# Shaping a minibinder for serine/threonine-protein kinase meng-po-like 4

The surface covered by this 68-residue minibinder combines a hydrophobic helical face near the end of the target chain with an arginine-rich patch beside it. The target is serine/threonine-protein kinase meng-po-like 4 from Pleocyemata, and the sequence shown may be a single domain of it. All structures and binding outcomes here are computed rather than measured.

Target sequence: MKPFETYDSYAFAQEFAPISDLSKFVRVGGVGEARAKRAAEQVTQALEFMHKEDLVHRDVCIDNIFVFNREVTRFKLGDFGSTQRVGAFVKNQNVQSPWAPPEVSLTVYNEGYHVHTAQDAWQLGILIYVCLTGSYPWSSADITDQHYNSWVAWLKRKTAKLPPHFKCFTPRLLRLLRRLLQPKPDKRSGVREVYKYLSDPWLIKGAEDFGISSDSSSSESLSQESLVTRIEKKLAKLLHP

Starting binder: PVSEKRMRDAAETMLEGFSGDNMDEQVIQLVRVLKGYMPREKIEEIIRDYFEEIGQPERAERILEKAR

Predicted structure:
Amino acid sequence: MKPFETYDSYAFAQEFAPISDLSKFVRVGGVGEARAKRAAEQVTQALEFMHKEDLVHRDVCIDNIFVFNREVTRFKLGDFGSTQRVGAFVKNQNVQSPWAPPEVSLTVYNEGYHVHTAQDAWQLGILIYVCLTGSYPWSSADITDQHYNSWVAWLKRKTAKLPPHFKCFTPRLLRLLRRLLQPKPDKRSGVREVYKYLSDPWLIKGAEDFGISSDSSSSESLSQESLVTRIEKKLAKLLHP
Amino acid sequence: PVSEKRMRDAAETMLEGFSGDNMDEQVIQLVRVLKGYMPREKIEEIIRDYFEEIGQPERAERILEKAR
């Protein structure tokens, strides 16, 4: 067997096989906004196709997103071992993962739930978060997790302050995440929601770029006309960038 | 000229960015500013949709009444 023939087989395998899964590329601070958007788009396309066929992946996470180029811009969703039909009943067999939605995390051991595409929409929201930050937003989507609780409190506007681990995101990305990371599956948007946000900035380049909230610059005692002026300026900036 | 979609996206972006103890006042002023850009019916739709999504539809009605 010639070394060149072995080398050719190696080159062919790299062209049709993944280099690795996405977990090998996610670092502190994530993979960067551009790559996060490409991963989100390509995974959404796969999930949209599956959902049109009444299939639910059920295990969307960085370990199951495979990378097919060195630039980390070509991705495929894999590992269909958990895939089920919409409406199938599945038993909870001790699944405790940070990307599990609350309807799965809260299912009592040896009981079950009916499979819904909303599970994949939740996990897509977690995937986006991890790609942008390098960390999971919580350990478990249940009421005993302080980070998850702070997110739920914000969604219900029971607190005026955005949880700190979401402060790096633009209002557009926060809207997407609110719709995907909705605790109630019947209130959760479908995966196609991602397409509406791909052209928007996702990460804040500095707190002052959206300084209508907590900005402590001059004019601390603002009049109503001053608030109106700030709103007019921000709206004009959004309409005419 | 700015499309209806861009106008709606901008309004929604403003809404998502509001926070703090005076959030309702910020929304009221946004409604008043938006009157220069779109019909009242479209403004009401945007505000109602937002607060419905966060489970507070009555809050939208209070804001819209105060912003008349």
């Amino acid at each position: 067997m010639k070394p060149f023939e072995t080398y050719d087989s190696y080159a062919f395998a790299q062209e049709f096989a993944p280099i690795s899964d996405l977990s090998k590329f996610v670092r502190v601070g994530g993979v960067g906004e551009a790559r996060a958007k490409r991963a989100a788009e390509q995974v959404t396309q796969a999930l949209e196709f599956m959902h049109k066929e009444d299939l639910v992946h059920r295990d969307v996470c960085i370990d199951n997103i495979f990378v097919f180029n060195r630039e980390v811009t070509r991705f495929k969703l894999g590992d269909f071992g958990s895939t089920q039909r919409v409406g199938a009943f599945v038993k909870n067999q001790n699944v405790q993962s940070p990307w599990a939605p609350p309807e799965v995390s809260l299912t009592v051991y040896n009981e079950g739930y009916h499979v819904h595409t909303a599970q994949d929409a939740w996990q897509l929201g977690i995937l986006i978060y991890v790609c942008l930050t390098g960390s999971y937003p919580w350990s478990s989507a249940d009421i005993t997790d302080q980070h998850y609780n702070s997110w739920v409190a914000w969604l219900k506007r029971k607190t005026a302050k955005l949880p700190p681990h979401f402060k790096c995101f633009t209002p557009r990305l926060l809207r997407l995440l609110r719709r995907l990371l909705q605790p109630k599956p019947d209130k959760r948007s479908g995966v196609r929601e991602v397409y509406k946000y791909l052209s928007d900035p996702w990460l804040i380049k500095g707190a002052e770029d959206f300084g209508i909230s907590s900005d402590s610059s001059s004019s601390e005692s603002l009049s109503q006309e001053s608030l109106v002026t700030r709103i007019e300026k921000k709206l004009a900036k959004l309409l005419h960038p | 000229p700015v499309s209806e979609k861009r106008m709606r996206d901008a309004a929604e972006t403003m809404l998502e960015g509001f926070s703090g103890d005076n959030m309702d006042e910020q929304v009221i002023q946004l409604v008043r500013v938006l009157k220069g850009y779109m019909p009242r019916e479209k403004i009401e739709e945007i505000i109602r949709d937002y607060f419905e999504e966060i489970g507070q539809p009555e809050r939208a009605e209070r804001i819209l009444e105060k912003a008349r």

At the outset, binder residues M7, A10, M14, V33 and Y37 cover the hydrophobic face, which runs from target I231 to L239. Binder E12, E16 and E53 form salt bridges within the patch of target R175, R178 and R179. Throughout, residues numbered up to 68 belong to the binder and higher numbers to the target. Each round makes replacements in the best design so far, called the template, and is judged against it.

## Round 1: Y37→R

With Y37→R in place, predicted binding is stronger than for the starting design. In the binder's second helix, tyrosine lies against target L235 and L239, whereas arginine keeps only L235. Its long aliphatic stem may supply enough packing while leaving the charged tip in water. Elsewhere, binder M23 gains contact with target R157 and V2 loses L239. R37 enters the template.

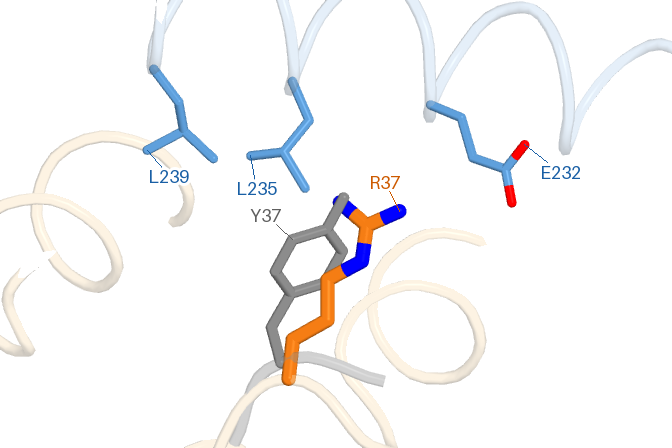
Y37→R near target E232, L235 and L239, with the old side chain in gray, the new one in orange and target residues in blue. The close-ups each come from a single predicted structure, whose polar contacts are dashed; the text follows the consensus of the predictions, so the two can differ.

## Round 2: S19→Y

The S19→Y variant is predicted to be an impaired binder. Serine, on the binder's short strand, only grazes target A160 and G211. Tyrosine rests against K161, but this added contact brings no benefit, perhaps because the strand sits better with a small side chain here. S19 stays.

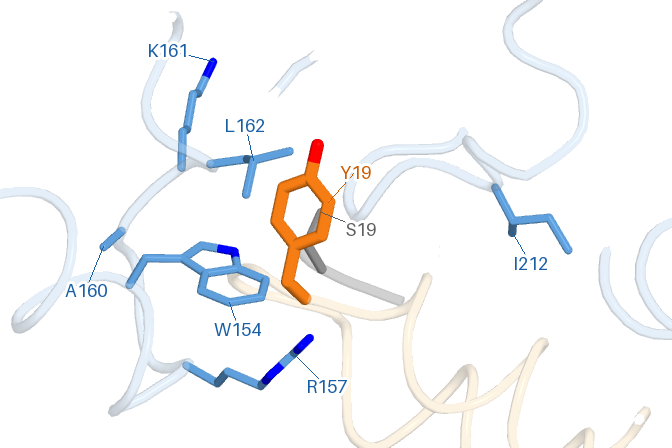
S19→Y among target R157, A160, K161, L162 and I212.

## Round 3: Q26→E

In the Q26→E variant, modelled recognition of the target is poorer than in the template. Both side chains reach target L227 from helix 2, but binder E16 now loses contact with P171. Glutamate has nearly the shape of glutamine, so the likely cost is a negative charge beside a hydrophobic surface. The replacement is dropped.

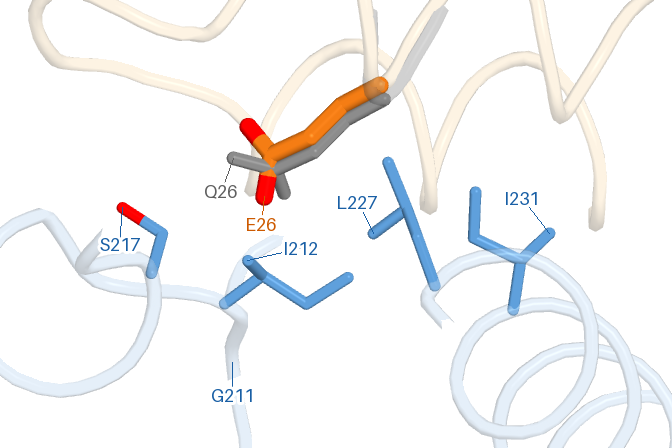
Q26→E near target I212, L227 and I231.

## Round 4: R6→K + Q26→Y

With R6→K + Q26→Y in place, binding is expected to be stronger than for the template. In helix 1, lysine keeps arginine's hydrogen bond to the backbone of target L239 and also packs against that residue. Tyrosine shifts the contact at position 26 from L227 to I231, a suitable partner for an aromatic ring.

Binder D9 gains a salt bridge to target R172, and R59 a hydrogen bond to the R157 backbone, while T13 loses R172 and F18 loses I231. Neither replacement can be credited alone, and both are carried forward.

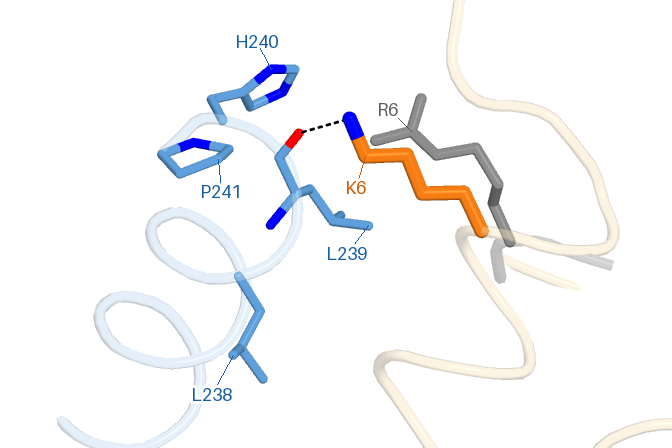
R6→K beside target L238, L239, H240 and P241.

## Round 5: F18→Y + R59→E

The predicted verdict on F18→Y + R59→E is a severely impaired binder, with no reliable placement on the target. In the template, strand residue F18 hydrogen-bonds to target R157 through its own backbone, and R59 in helix 4 bonds to the R157 backbone. Glutamate cannot donate that bond as arginine does, although this round cannot separate the two changes. Neither is kept.

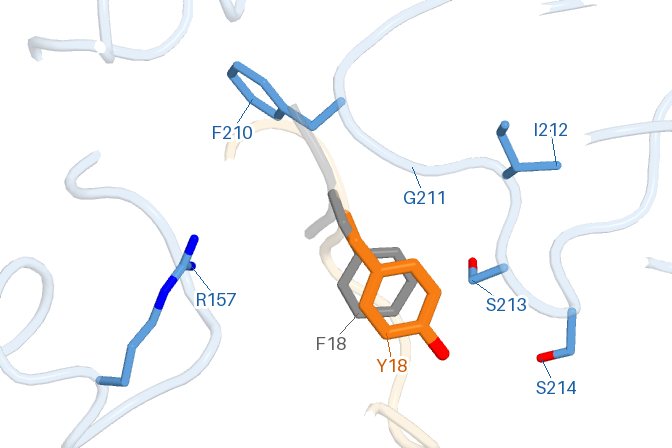
F18→Y near target R157 and the segment from F210 to S214.

## Round 6: E12→N + T13→G

In the E12→N + T13→G variant, predicted recognition is far poorer, and no dependable complex emerges. In the template's first helix, E12 forms salt bridges with target R172 and R175, while T13 nestles against P171 and L238. Asparagine removes the charge, and glycine removes the packing side chain and tends to loosen helices. Either could be responsible, and both are discarded.

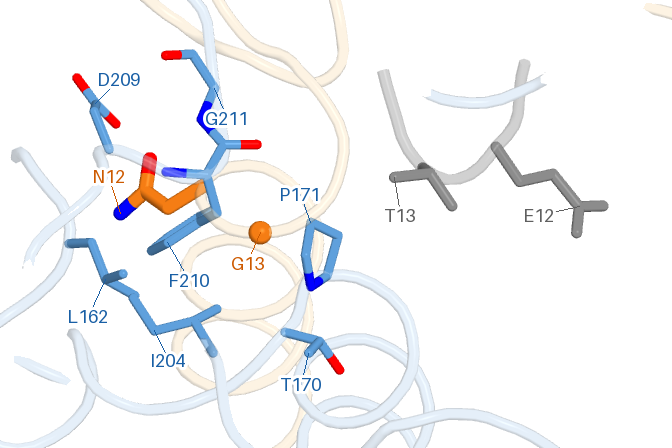
E12→N + T13→G laid onto the template's pose, near target L162, P171 and F210.

## Round 7: K6→F

With K6→F in place, computed binding is weaker than for the template. Phenylalanine still touches target L239 but cannot make lysine's hydrogen bond to its backbone. The contacts of binder D9 with R172 and A10 with L239 also disappear. Since arginine and lysine both make that hydrogen bond, the position appears to favor a long donor. K6 stays.

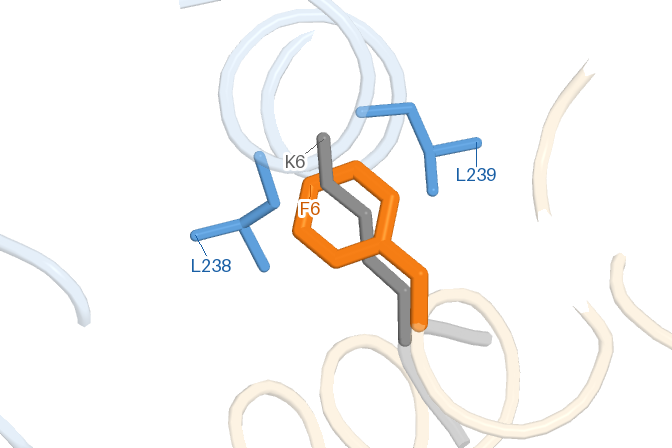
K6→F beside target L238 and L239.

## Round 8: F18→Y

On its own, F18→Y gives a binder predicted to be impaired. Tyrosine packs against target I212, but the hydrogen bonds from binder positions 18 and 59 to R157 are lost. The extra hydroxyl may nudge the strand out of place. A complex is still modelled, which suggests that R59→E contributes to the larger loss in round 5. F18 stays.

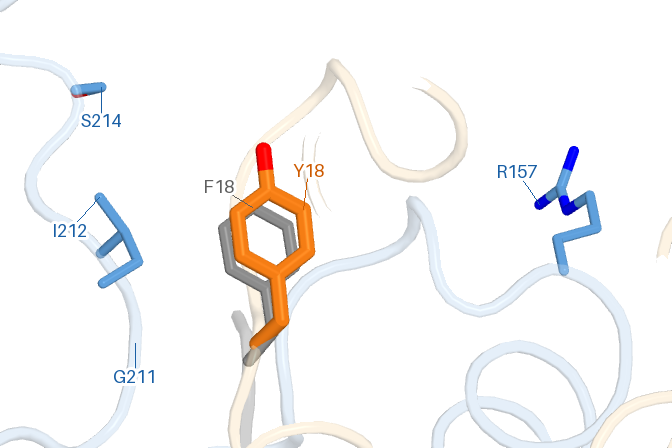
F18→Y near target R157, G211, I212 and S214.

## Round 9: G17→V

In the G17→V variant, modelled recognition is far poorer, with no convincing binding position. G17 lies in the loop between helix 1 and the strand and only brushes target P171. Its value probably lies in its backbone, since glycine permits turns and close approaches that branched valine resists. The template is unchanged.

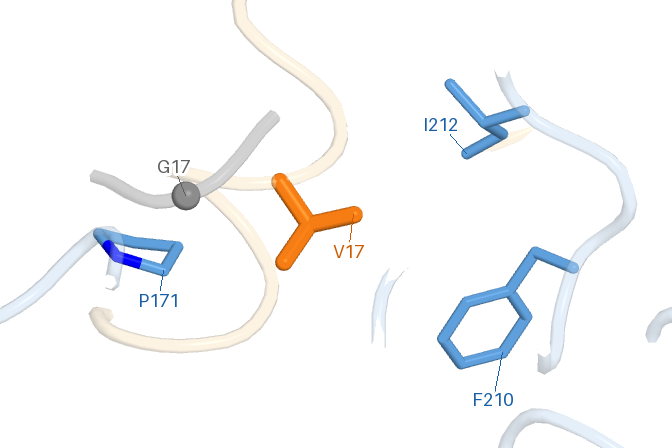
G17→V near target P171, F210 and I212.

## Round 10: E16→K

With E16→K in place, predicted binding is much weaker, and the binder finds no reliable position. At the end of helix 1, E16 lies against target P171, L174, R175 and R178 and forms a salt bridge with R178. Lysine brings a positive charge into this arginine cluster, probably turning attraction into repulsion. E16 is retained.

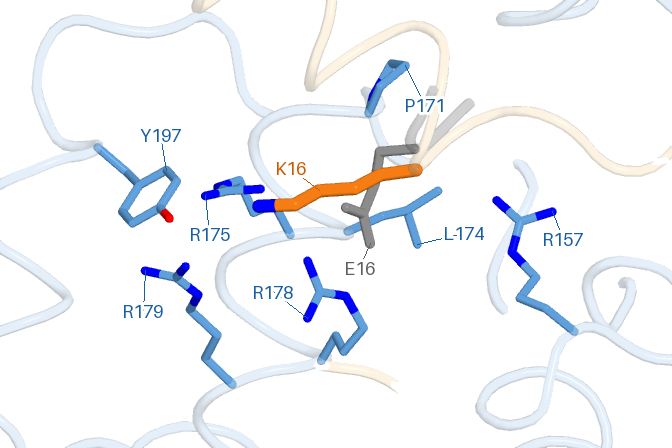
E16→K laid onto the template's pose, among target R157, P171, L174, R175 and R178.

## Round 11: M7→I + M23→D

The M7→I + M23→D variant is expected to be a severely impaired binder. In helix 1, methionine spans target L235 and L239, but the shorter isoleucine reaches only L239. In helix 2, M23 rests on R157, whereas aspartate makes no lasting contact despite its complementary charge.

Binder E16 gains a salt bridge to R157, but F18 and R59 lose their hydrogen bonds to it. Reduced reach at either position could explain the result, and both replacements are dropped.

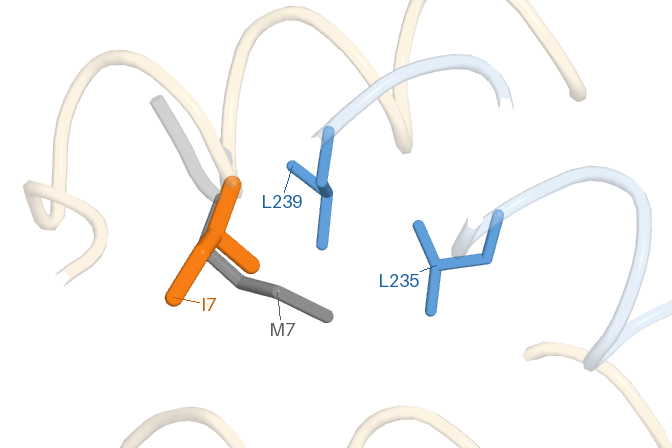
M7→I beside target L235 and L239.

## Round 12: M23→P

In the M23→P variant, predicted recognition is far poorer than in the template. Proline touches target A160 instead of R157. Binder F18 also loses its bond to R157, D9 its bridge to R172, and R37 its packing on L235. Such scattered losses suggest that the short, rigid proline shifts helix 2 and the binder's seating. It is not kept.

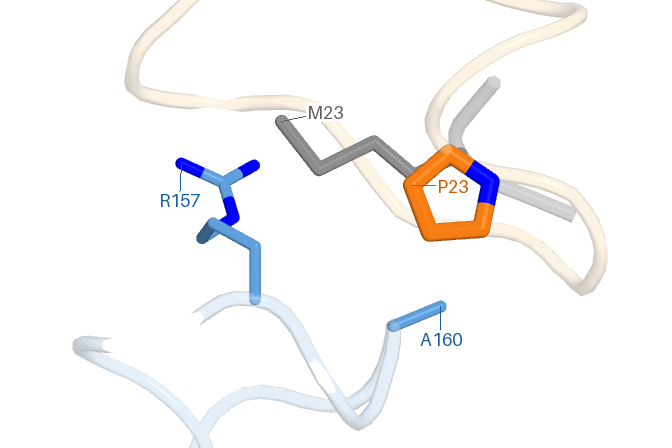
M23→P near target R157 and A160.

## Round 13: E53→V

With E53→V in place, modelled binding is much weaker. From helix 3, glutamate forms salt bridges with target R178 and R179. Valine instead packs against R178 and Q182, and its backbone hydrogen-bonds to Q182.

Binder D49 and E52 form new bridges to R179 and K187, but E16 loses P171 and L174, and I54 loses R157. The substitute bridges apparently cannot make up for an acid at position 53, so E53 stays.

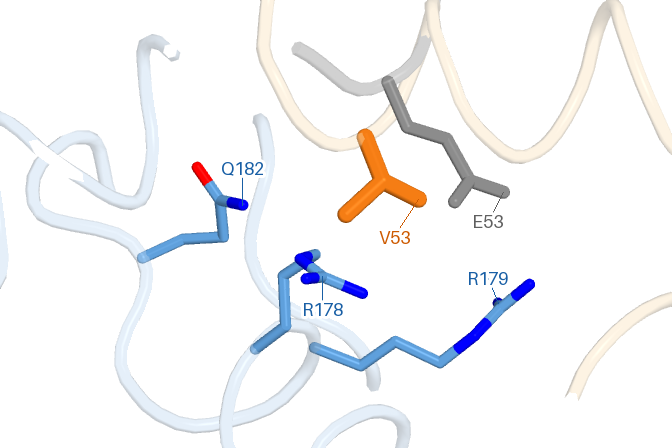
E53→V beside target R178, R179 and Q182.

## Round 14: R59→Y

The prediction for R59→Y is a severely impaired binder that cannot be placed with confidence. The template's arginine reaches from helix 4 to the backbone of target R157. Tyrosine can donate a hydrogen bond, but its rigid ring probably cannot deliver one to the same spot. Together with round 5, this points to a need for a long, flexible donor. R59 stays.

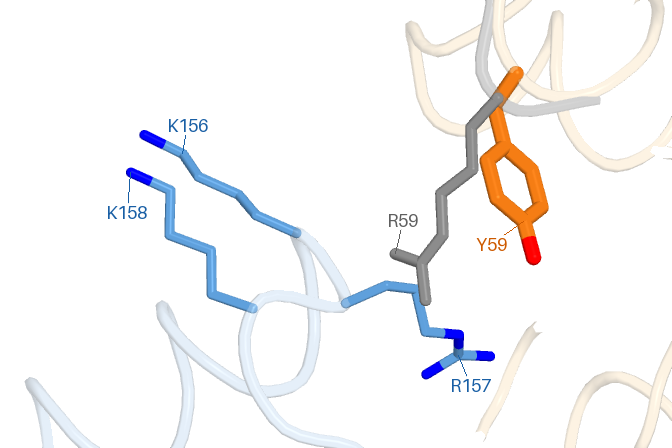
R59→Y near target K156, R157 and K158.

## Round 15: V2→Q

In the V2→Q variant, computed recognition is poorer than in the template. Valine, in the binder's opening loop, lightly touches target L239 and H240, while glutamine has no persistent partner. The bridge from binder D9 to R172 is also lost. These peripheral changes do not clearly explain the outcome. V2 is retained.

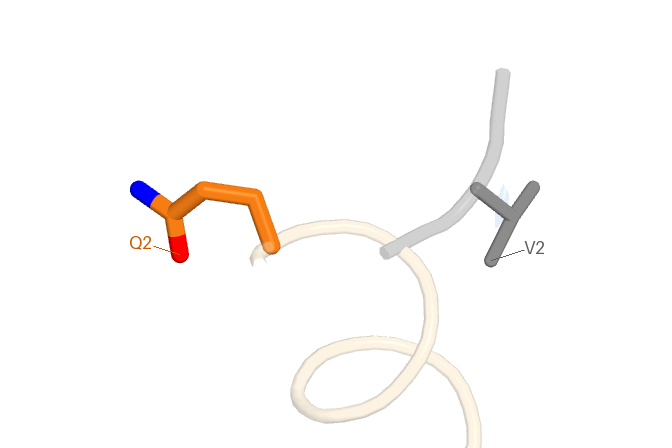
V2→Q, with the old binder laid onto the new pose and no target residue close enough to be drawn.

## Round 16: E25→V

With E25→V in place, predicted binding is weaker than for the template. Either side chain only skims target L227 from helix 2, yet binder I54 and R59 both lose contact with R157. The effect may be indirect, as valine suits a helix less well than glutamate does. The replacement is dropped.

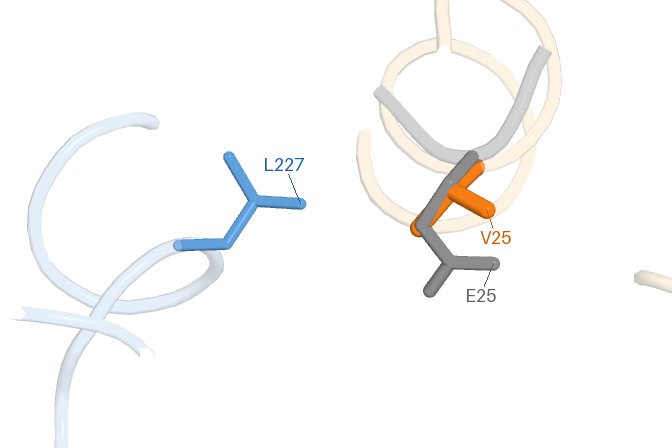
E25→V near target L227.

## Round 17: M23→Y

The M23→Y variant is predicted to be an improved binder. Like methionine, tyrosine lies against target R157, and its ring offers a broad face suited to arginine's flat, charged group. Binder G17 and S19 gain backbone-to-backbone hydrogen bonds with I212, and S19 packs against F210. Meanwhile, D9 loses R172 and E16 loses L174.

Because aspartate and proline both forfeit the R157 contact, this position seems to need a large side chain that can rest on the arginine. Y23 enters the template.

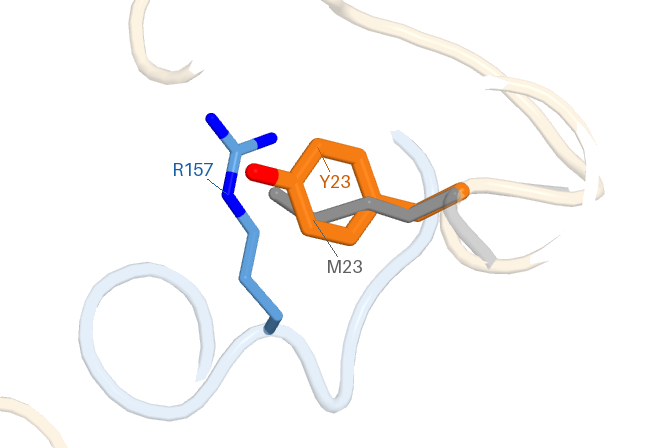
M23→Y beside target R157.

## Round 18: A10→P + G17→V

In the A10→P + G17→V variant, expected recognition is far poorer, and no credible complex is found. A10 fits against target L238 and L239 from the middle of helix 1, where proline would probably introduce a kink. G17 now bonds through its backbone to I212. Valine there is enough to disrupt the earlier template in round 9, so the proline's own effect remains unknown. Neither is kept.

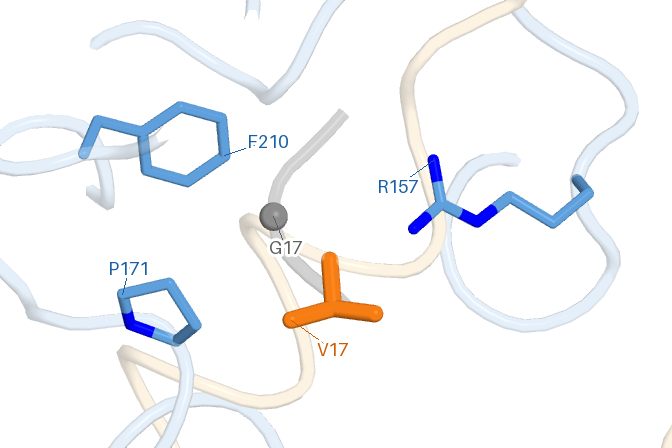
G17→V, with the variant laid onto the template's pose near target R157, P171 and F210.

## The resulting design

The best design is that of round 17, carrying R6→K + M23→Y + Q26→Y + Y37→R. It is predicted to bind far better than the starting design, and its interface is modelled with confidence.

Final binder: PVSEKKMRDAAETMLEGFSGDNYDEYVIQLVRVLKGRMPREKIEEIIRDYFEEIGQPERAERILEKAR

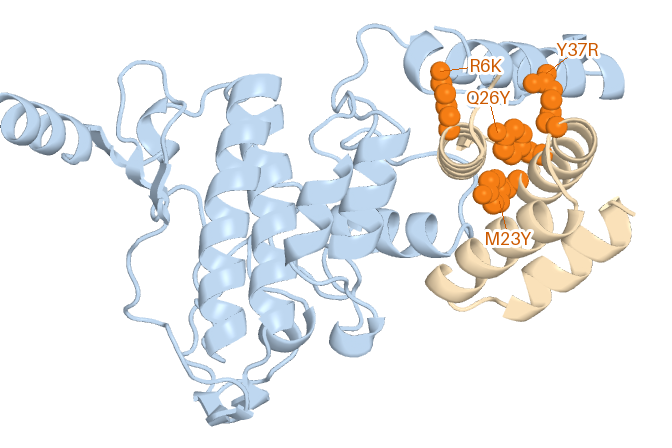
The whole final complex, with the target in pale blue, the binder in pale orange and side chains that differ from the start as orange spheres.

## What this target wants from a binder

On the target's hydrophobic face, the predictions favor nonpolar cover from binder M7, A10, M14, Y26, L30 and V33. Long, basic side chains suit its edge, where R37 rests on target L235 and K6 bonds to the L239 backbone. Facing target R175, R178 and R179, they favor acids, especially at binder positions 16 and 53, with E12 alongside.

Target R157 is a hub, contacted by the binder backbone at L15, E16 and F18 and by Y23, Y50, I54 and R59. Here the predictions favor an aromatic ring at position 23 and arginine at 59. They also favor keeping G17, F18 and S19, in a segment whose backbone pairs with the target strand at I212 and S214.

The changes to avoid, by these predictions, are added bulk at positions 17 to 19, reversed or removed charge opposite the arginine patch, an acid at 26, proline at 23, and loss of the long hydrogen-bond donors at 6 and 59. Even the peripheral V2 and E25 fare better than the replacements tried. A new contact alone is a poor guide, since several variants gain one and are still predicted to bind less well.